# Nanobody design against a putative U5 small nuclear ribonucleoprotein helicase

Target, a putative U5 small nuclear ribonucleoprotein helicase sequence from Spirurina: MAHVCLEKVLWCLQATELGRIASHFYCTYETMQTYNQLLKATATEIDLFRIFSMSAEFKHIMVREEEKLELQKLAEHVPVPIKESLEESSAKVNVLLQAYISQLKLEGFALQSDMVFISQSAGRLFRALFEIVLWRGWAHLAQVCDFL

Starting nanobody (both chains numbered sequentially): QVQLVESGGGSVQAGGSLRLSCAASGRTSLIAVMAWFRQAPGKERENVAVIKWYEGNTYYAESVKGRFTISRDNAKNTVYLQMNSLKPEDTAVYYCAASLLEGRGEFGPEDANYWGQGTQVTVSS

Backbone model:
């Protein structure tokens, strides 16, 4: 986001805890807006993975036709249920993150490449999500965020 | 990113039936919960019926249980409220709501991420 979402602009615009969190963890303005808008005290573990999967950093990750059967199989073995359609790009991100966490083997090279990209961002993005939860005082959600 | 449009409201005599529709557009595959709320003049908006999108679990306000049914059409991304045995006290503006989170506990107005514009239902005696 060249107009407003440069890290310095996000930092200055907020002068708030969201801006500090975004700058500290190198998260886009769009991602922080998504987290801020969707996070609620009533969120479940399923909800947290879905929110992560909607991060703007993953907009380029698309479901390829040849990946659909493998994604379906992977979804059966991930620890947190995938409720949304596996044709959604965010569902693919969710599955791949969980496959990474669970050390599931992938056969498709493009899937492996996408999983590596997701894993490189996962730590800092989950830390940012965790900090928003702490900032809002939702201790029960902090316990659900055991991924680091 | 989600737009909700209600339809099917109108006037009906007590004992009659109406079916409300709420069509969702945009990133509708991300919806986890849809619900109907209503607001009568001078009263607070209240939950009427809730459907958990993926498993299809439904919940109803006690005042409408047995008379109203919430359902969905997966192909059309549309939620319905079938209202039978209507009473004058059912007169209100009915609002469709959606959430991207399943959440825990009862679904209240504060849990909704998106709202429709509302559709008027009038039940005359």
């Amino acid at each position: 986001m060249a107009h407003v979402c440069l890290e310095k602009v996000l930092w200055c615009l907020q002068a708030t805890e969201l801006g500090r969190i975004a700058s500290h963890f190198y998260c886009t303005y769009e991602t922080m807006q998504t987290y801020n808008q969707l996070l609620k005290a009533t969120a479940t573990e399923i909800d947290l993975f879905r929110i992560f999967s909607m991060s703007a950093e993953f907009k380029h990750i698309m479901v390829r036709e040849e990946e659909k059967l493998e994604l379906q199989k992977l979804a059966e073995h991930v620890p947190v249920p995938i409720k949304e359609s596996l044709e959604e790009s965010s569902a693919k991100v969710n599955v791949l993150l969980q496959a990474y966490i669970s050390q599931l083997k992938l056969e498709g090279f493009a899937l492996q490449s996408d999983m590596v990209f997701i894993s490189q961002s996962a730590g800092r993005l989950f830390r940012a999500l965790f900090e928003i939860v702490l900032w809002r005082g939702w201790a029960h959600l902090a316990q659900v965020c055991d991924f680091l | 990113q989600v737009q909700l449009v209600e339809s099917g409201g109108g006037s009906v005599q007590a004992g009659g039936s109406l079916r409300l529709s709420c069509a969702a557009s945009g990133r509708t595959s991300l919806i986890a919960v849809m619900a109907w709320f209503r607001q009568a003049p001078g009263k607070e908006r209240e939950n009427v019926a809730v459907i958990k999108w993926y498993e299809g679990n439904t919940y109803y306000a006690e005042s409408v249980k047995g008379r109203f049914t919430i359902s969905r059409d997966n192909a059309k991304n549309t939620v319905y409220l079938q209202m039978n045995s209507l009473k004058p006290e059912d007169t209100a503006v009915y609002y469709c709501a959606a959430s991207l989170l399943e959440g825990r506990g009862e679904f209240g107005p504060e849990d909704a991420n998106y709202w429709g514009q509302g559709t008027q239902v009038t039940v005359s005696s």

All structures and effects here were computed, not measured, by predicting each complex and comparing the interfaces.

## Trial 1: p.Tyr54Gln, p.Glu102Phe and p.Asp111Gln

The binder's CDR2 Tyr54 lay against target Lys83 and Glu84. In CDR3, Glu102 made a salt bridge to target Lys83 and a backbone hydrogen bond to target Asp47, while Asp111 grazed target Lys40 and Thr42.

The predicted affinity conferred by these changes trailed far behind that of the starting design, which remained the running best. The variant could not be placed reliably. Losing an aromatic ring and a charge pair around target Lys83 may have hurt, but no single change could be blamed.

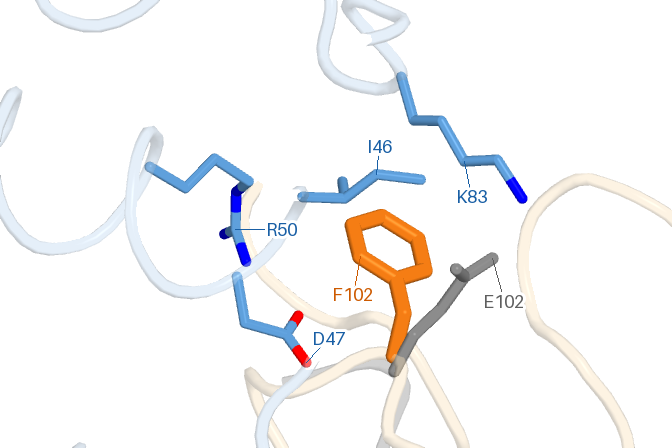
The p.Glu102Phe change near target Asp47, Arg50 and Lys83, with the old side chain gray, the new one orange and target residues blue. Only one of the repeated predictions is pictured each time, with dashes for its possible hydrogen bonds; only those that persist from model to model count as bonds in the text.

## Trial 2: p.Gly103Leu

The binder's Gly103, in CDR3, hydrogen-bonded through its backbone to target Asp47.

Think of p.Gly103Leu as a large predicted downgrade to binding. No trustworthy binding mode emerged. Glycine fits tight spaces and allows backbone angles that other residues resist, so leucine may have crowded the site or strained the loop.

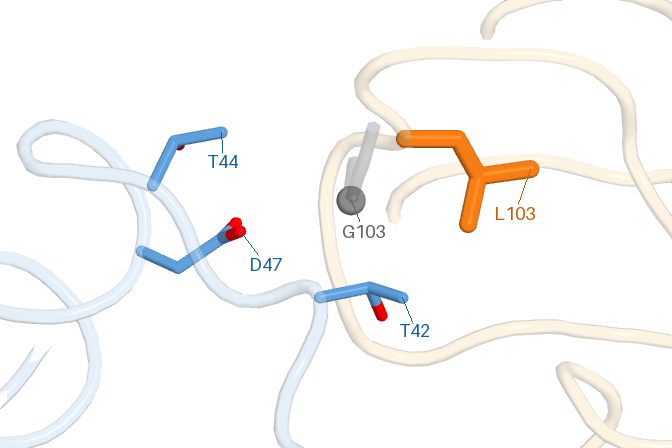
The p.Gly103Leu change beside target Thr42, Thr44 and Asp47.

## Trial 3: p.Ser29Asp

In CDR1, the binder's Ser29 rested on target Glu88 and hydrogen-bonded to it.

With p.Ser29Asp, recognition of the target was predicted to deteriorate sharply, and the binder's position became uncertain. A serine hydroxyl can donate a hydrogen bond to glutamate, whereas aspartate normally cannot and would probably repel it.

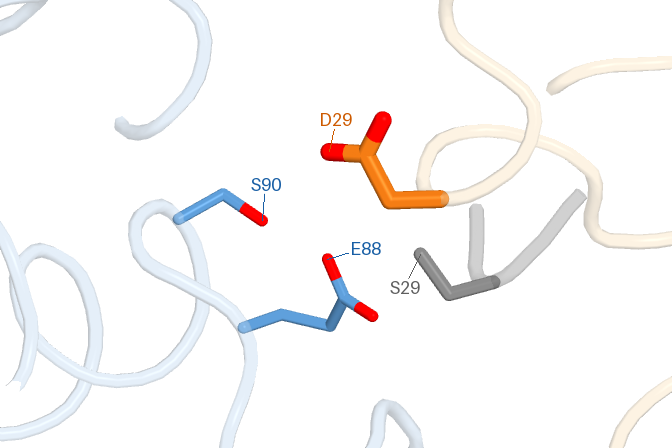
The p.Ser29Asp change near target Glu88 and Ser90.

## Trial 4: p.Asn113Arg

The binder's Asn113, late in CDR3, only brushed target Gln37, Leu38 and Lys40.

Swapping in p.Asn113Arg left a much weaker predicted binder, with no dependable placement. A long, positive side chain may have been unwelcome beside target Lys40. Light contact did not mean the position was free to vary.

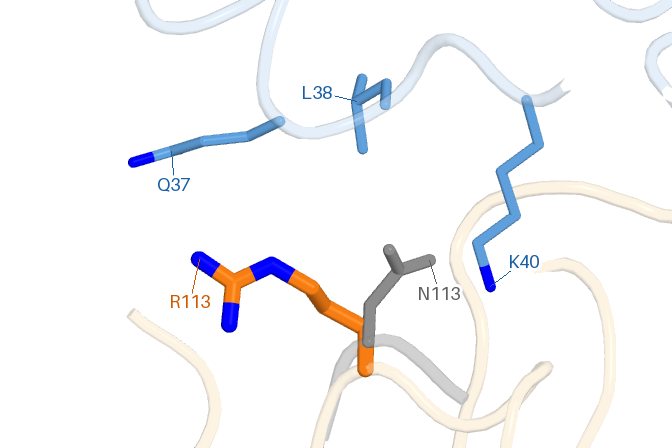
The p.Asn113Arg change near target Gln37, Leu38 and Lys40.

## Trial 5: p.Leu30Ser

The binder's CDR1 Leu30 packed against target Met54 and made a backbone hydrogen bond to target Arg50.

The computed affinity conferred by p.Leu30Ser trailed that of the running best. Serine kept the backbone bond but lost the methionine contact, suggesting that leucine's nonpolar side chain contributed something a small polar one could not.

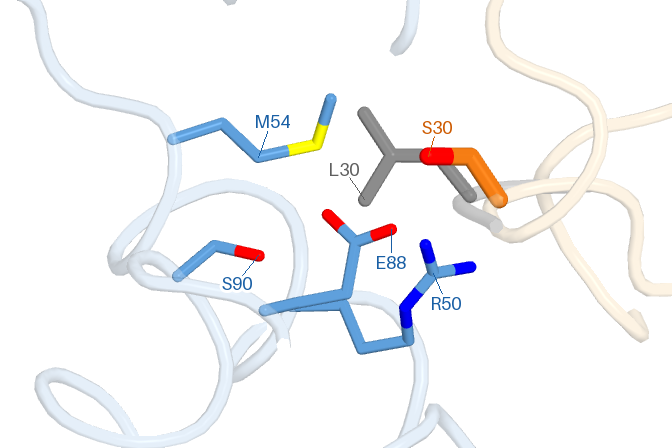
The p.Leu30Ser change among target Arg50, Met54, Glu88 and Ser90.

## Trial 6: p.Leu101Ile, p.Glu102Ala and p.Arg104Asp

All three positions lay in the binder's CDR3. Leu101 touched target Asp47 and Ile51, and Glu102 bonded to target Asp47 and Lys83. Arg104 lay against target Thr42 and Thr44, with a backbone-to-backbone hydrogen bond to the former.

Think of this trio as a predicted upgrade to binding; it became the running best. Ile101 kept leucine's contacts, added target Leu38 and Lys40, and gained a backbone hydrogen bond to that lysine. Ala102 and Asp104 preserved their backbone bonds, though Asp104 packed only against target Thr44. Target Lys83 lost both its salt bridge to position 102 and its packing with binder Glu55.

Isoleucine's broader fit may have outweighed those losses, but the three contributions could not be separated.

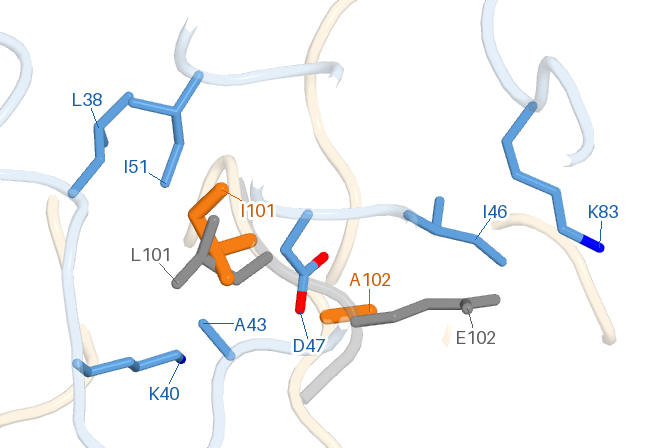
The p.Leu101Ile and p.Glu102Ala changes near target Leu38, Lys40, Asp47, Ile51 and Lys83.

## Trial 7: p.Tyr54Val, p.Ile101Val and p.Gly103Asp

The binder's Tyr54 now hydrogen-bonded to target Arg50 as well as touching target Lys83 and Glu84. Ile101 contacted target Leu38, Lys40, Asp47 and Ile51, and Gly103 held its backbone bond to target Asp47.

With these changes, recognition was predicted to deteriorate severely, and no convincing complex formed in the model. Both valines reduced the surface available for packing, while Asp103 would have brought negative charge near target Asp47. Any of these could have contributed.

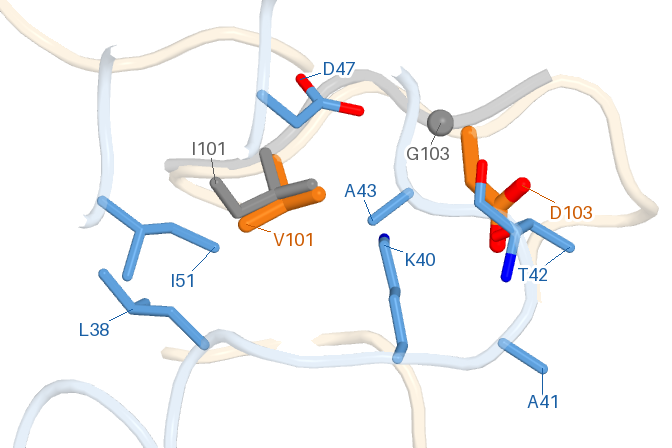
The p.Ile101Val and p.Gly103Asp changes, overlaid on the earlier design's pose, near target Leu38, Lys40, Thr42, Asp47 and Ile51.

## Trial 8: p.Leu100Arg

The binder's CDR3 Leu100 sat against target Leu38, with its backbone hydrogen-bonded to target Arg50.

Swapping in p.Leu100Arg made for a far weaker predicted binder whose orientation was unresolved. Arginine probably suited the site poorly, putting a charge against a leucine and close to another arginine.

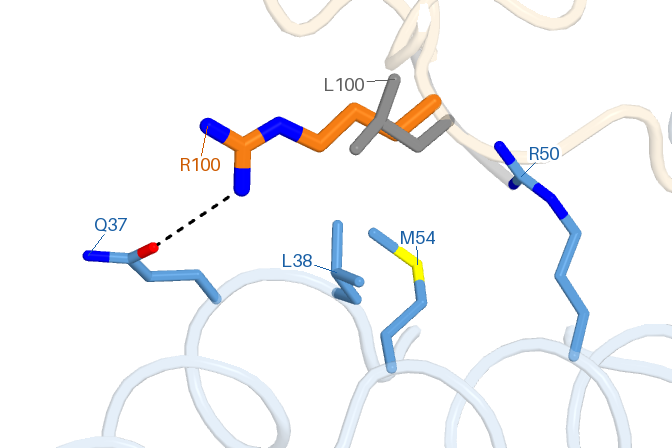
The p.Leu100Arg change near target Gln37, Leu38, Arg50 and Met54.

## Trial 9: p.Leu30Gly, p.Leu100Met and p.Ile101Val

The binder's Leu30 touched target Met54 and Glu88, Leu100 touched target Leu38, and both made backbone bonds to target Arg50. Ile101 spanned target Leu38, Lys40, Asp47 and Ile51.

The modelled affinity conferred by this set fell far short of the running best's. Met100 reproduced leucine's contacts, but Gly30 kept only its backbone bond. Val101 picked up target Ala43 while losing target Leu38, Ile51 and the bond to Lys40.

Elsewhere, binder Asp111 and Ala112 gained hydrogen bonds to target Thr42 and Lys40, respectively, while binder Ser29 and Asp104 lost theirs to target Glu88 and Thr42. Reduced nonpolar packing was a plausible cause, though no change was isolated.

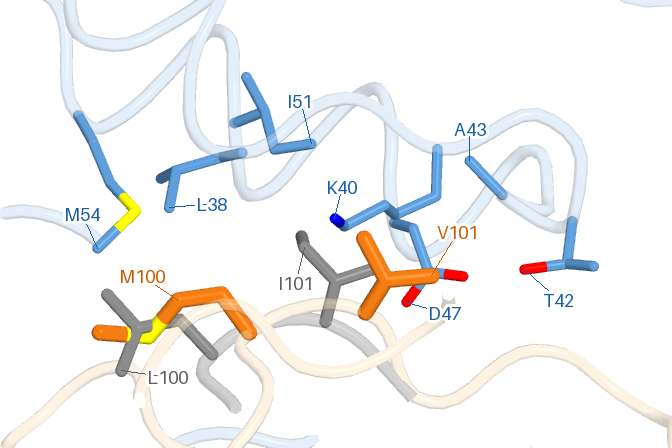
The p.Ile101Val and p.Leu100Met changes near target Leu38, Lys40, Asp47, Ile51 and Met54.

## Trial 10: p.Ser99Asp

The binder's Ser99, early in CDR3, made only glancing contact with target Lys40.

Think of p.Ser99Asp as an upgrade to predicted binding; it joined the trial 6 changes in the running best. Aspartate formed a salt bridge with target Lys40, although binder Ala102 lost its backbone bond to target Asp47. The gain probably came from giving a nearby positive charge a partner with little added bulk.

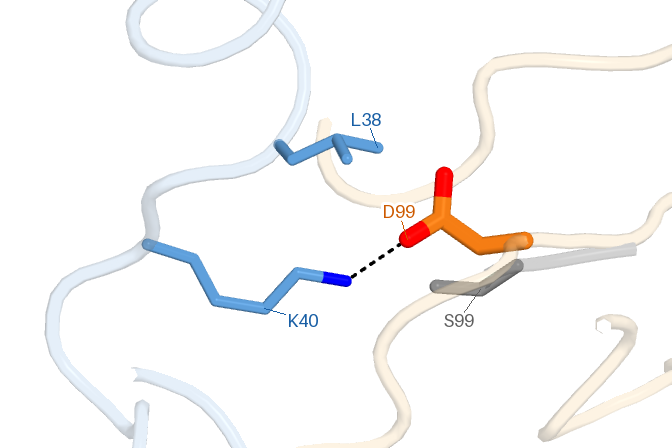
The p.Ser99Asp change beside target Leu38 and Lys40.

## Trial 11: p.Ile101Val, p.Asp104Ser and p.Gly105Arg

The binder's Ile101 still lay across target Leu38, Lys40, Asp47 and Ile51. Further along CDR3, Asp104 touched target Thr44 and bonded to the backbone of target Thr42, which Gly105 just reached.

With this combination, recognition was expected to deteriorate greatly. Yet Val101 retained isoleucine's contacts, Ser104 traded packing on target Thr44 for another bond to the Thr42 backbone, and Arg105 settled against that same Thr42. These contacts did not explain so large a drop.

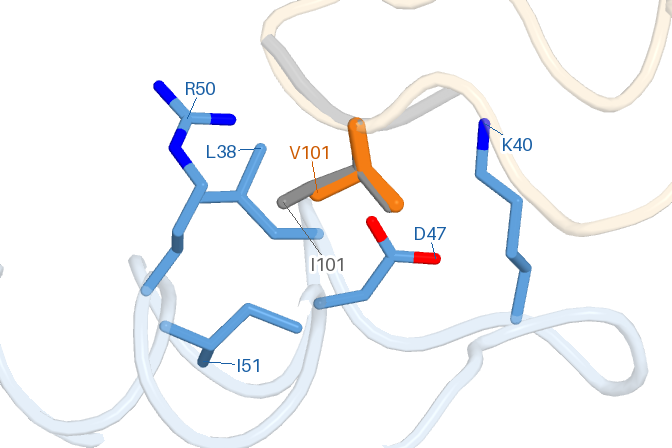
The p.Ile101Val change among target Leu38, Lys40, Asp47, Arg50 and Ile51.

## Trial 12: p.Gly103His

The binder's Gly103 still contributed just its backbone bond to target Asp47.

Swapping in p.Gly103His left a much weaker binder in the prediction. Histidine kept that bond, touched target Lys40 and Thr42, and hydrogen-bonded to the threonine. Binder Ala102 and Tyr114 gained bonds to target Asp47 and Gln37, respectively, while binder Ile101 reached target Ala43 but lost its backbone bond to Lys40. Together with the leucine result, this suggested that the loop accommodated bulk at position 103 poorly, even when it added contacts.

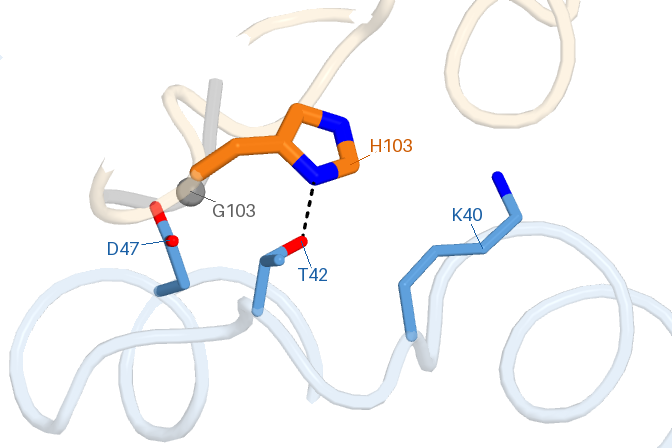
The p.Gly103His change near target Lys40, Thr42 and Asp47.

## Trial 13: p.Tyr54Trp, p.Ile101Ala and p.Phe107Glu

The binder's Tyr54 leaned on target Lys83 and Glu84, Ile101 covered the patch around target Leu38 and Ile51, and CDR3 Phe107 skimmed target Lys40.

The predicted affinity conferred by these changes lagged far behind the running best's, and the variant had no credible placement. Alanine would have removed most of the packing at position 101, but the larger ring at 54 or the new charge at 107 could also have been responsible.

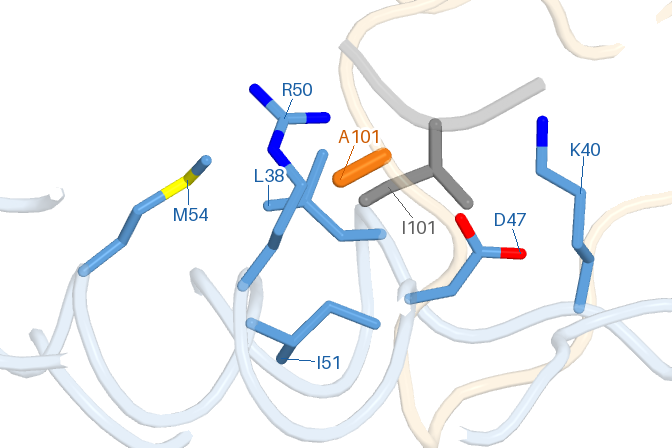
The p.Ile101Ala change, overlaid on the earlier design's pose, near target Leu38, Lys40, Asp47 and Ile51.

## Trial 14: p.Asp104Val

The binder's Asp104 rested against target Thr44 and shared a backbone-to-backbone bond with target Thr42.

Think of p.Asp104Val as a computed downgrade to binding. The bond survived, and packing shifted from target Thr44 to Thr42. A branched, nonpolar side chain may have suited this polar loop less well than aspartate did.

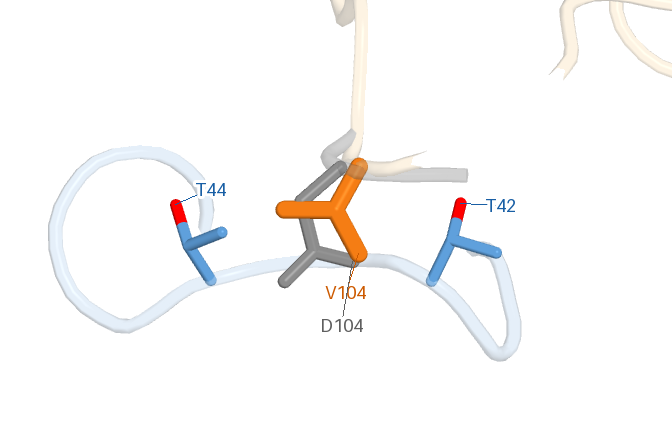
The p.Asp104Val change beside target Thr42 and Thr44.

## Trial 15: p.Leu30Trp

In the running best, the binder's Leu30 touched target Glu84 and Glu88 and kept its backbone bond to target Arg50.

With p.Leu30Trp, recognition was predicted to deteriorate markedly. Tryptophan retained the bond but packed against target Met54 in place of the glutamates. Since serine had also fared worse than leucine, the site seemed to favor a medium-sized nonpolar side chain.

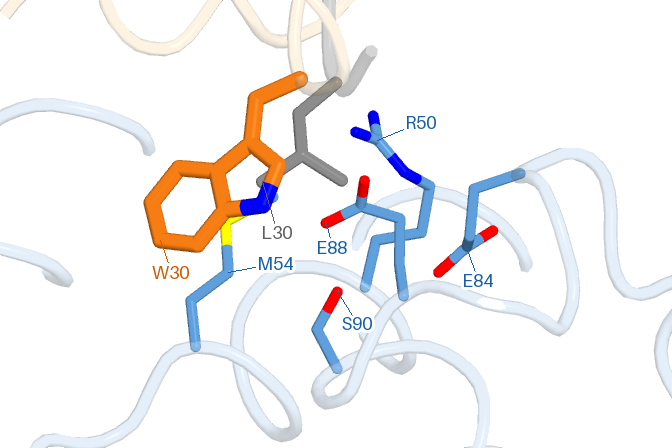
The p.Leu30Trp change among target Arg50, Met54, Glu84 and Glu88.

## Trial 16: p.Gly105His

The binder's Gly105 lay just within reach of target Thr42.

Swapping in p.Gly105His gave a far weaker modelled binder, even though histidine packed against target Thr42 and hydrogen-bonded to it. The contacts did not account for the loss; CDR3 may have needed glycine's flexibility here.

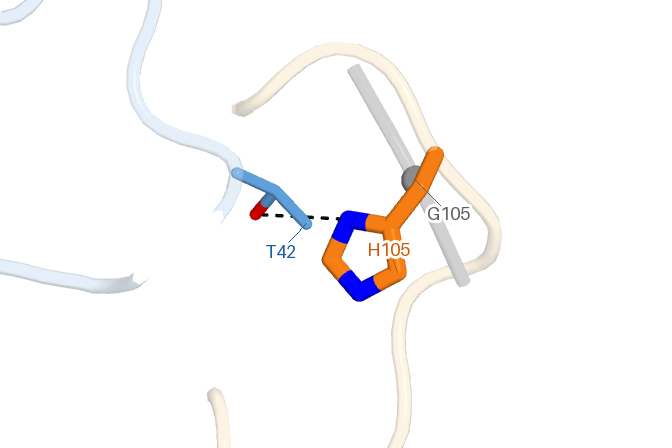
The p.Gly105His change beside target Thr42.

## Trial 17: p.Tyr54Thr, p.Asp99Glu and p.Asp111Tyr

The binder's Tyr54 contacted target Lys83 and Glu84. Target Lys40 was held by a salt bridge from binder Asp99 and a backbone bond from binder Asp111.

The expected affinity conferred by these changes was far below the running best's, and the binding mode was unclear. Glutamate preserved the charge at 99 but lengthened its reach, threonine removed a ring, and tyrosine replaced an acid near the lysine. Their effects could not be untangled.

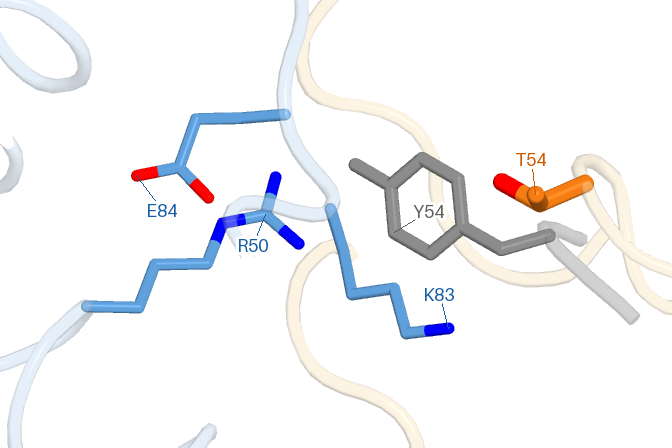
The p.Tyr54Thr change near target Arg50, Lys83 and Glu84.

## The final design

The overall best came from trial 10 and carried p.Ser99Asp, p.Leu101Ile, p.Glu102Ala and p.Arg104Asp. Its predicted binding was far better than the starting design's, with moderate confidence in the interface.

Final sequence: QVQLVESGGGSVQAGGSLRLSCAASGRTSLIAVMAWFRQAPGKERENVAVIKWYEGNTYYAESVKGRFTISRDNAKNTVYLQMNSLKPEDTAVYYCAADLIAGDGEFGPEDANYWGQGTQVTVSS

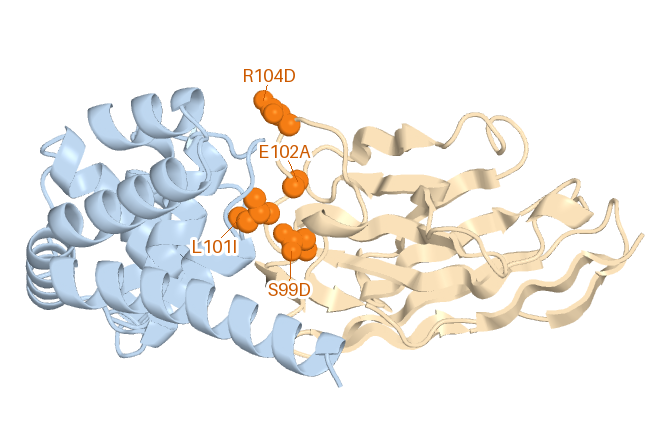
The whole final complex, with the target pale blue, the binder pale orange and side chains that differ from the start as orange spheres.

## What this target wants from a binder

The predictions favored an interface carried mainly by CDR3. Binder Leu100 and Ile101 supplied nonpolar packing across target Leu38, Ile51 and Met54, and Asp99 paired with target Lys40. Backbone hydrogen bonds linked binder positions 30 and 100 to target Arg50, 101 and 111 to Lys40, 103 to Asp47, and 104 to Thr42.

Around that core, the models preferred binder glycines at 103 and 105, aspartate over valine at 104, and asparagine at 113, beside target Gln37. In CDR1, they favored serine at 29, facing target Glu88, and a medium-sized nonpolar residue at 30. Binder Tyr54 stayed against target Lys83 and Glu84, though it was never changed alone, and the salt bridge from position 102 appeared dispensable in the trial 6 combination.

The predictions argued against an acid at binder position 29, arginine at 100 or 113, much smaller or larger side chains at 30, and bulk in place of either glycine. Every variant that shortened Ile101 also fared poorly, always alongside other changes. Extra contacts alone did not ensure better predicted binding, and the clearest single gain came from a short acidic side chain next to target Lys40.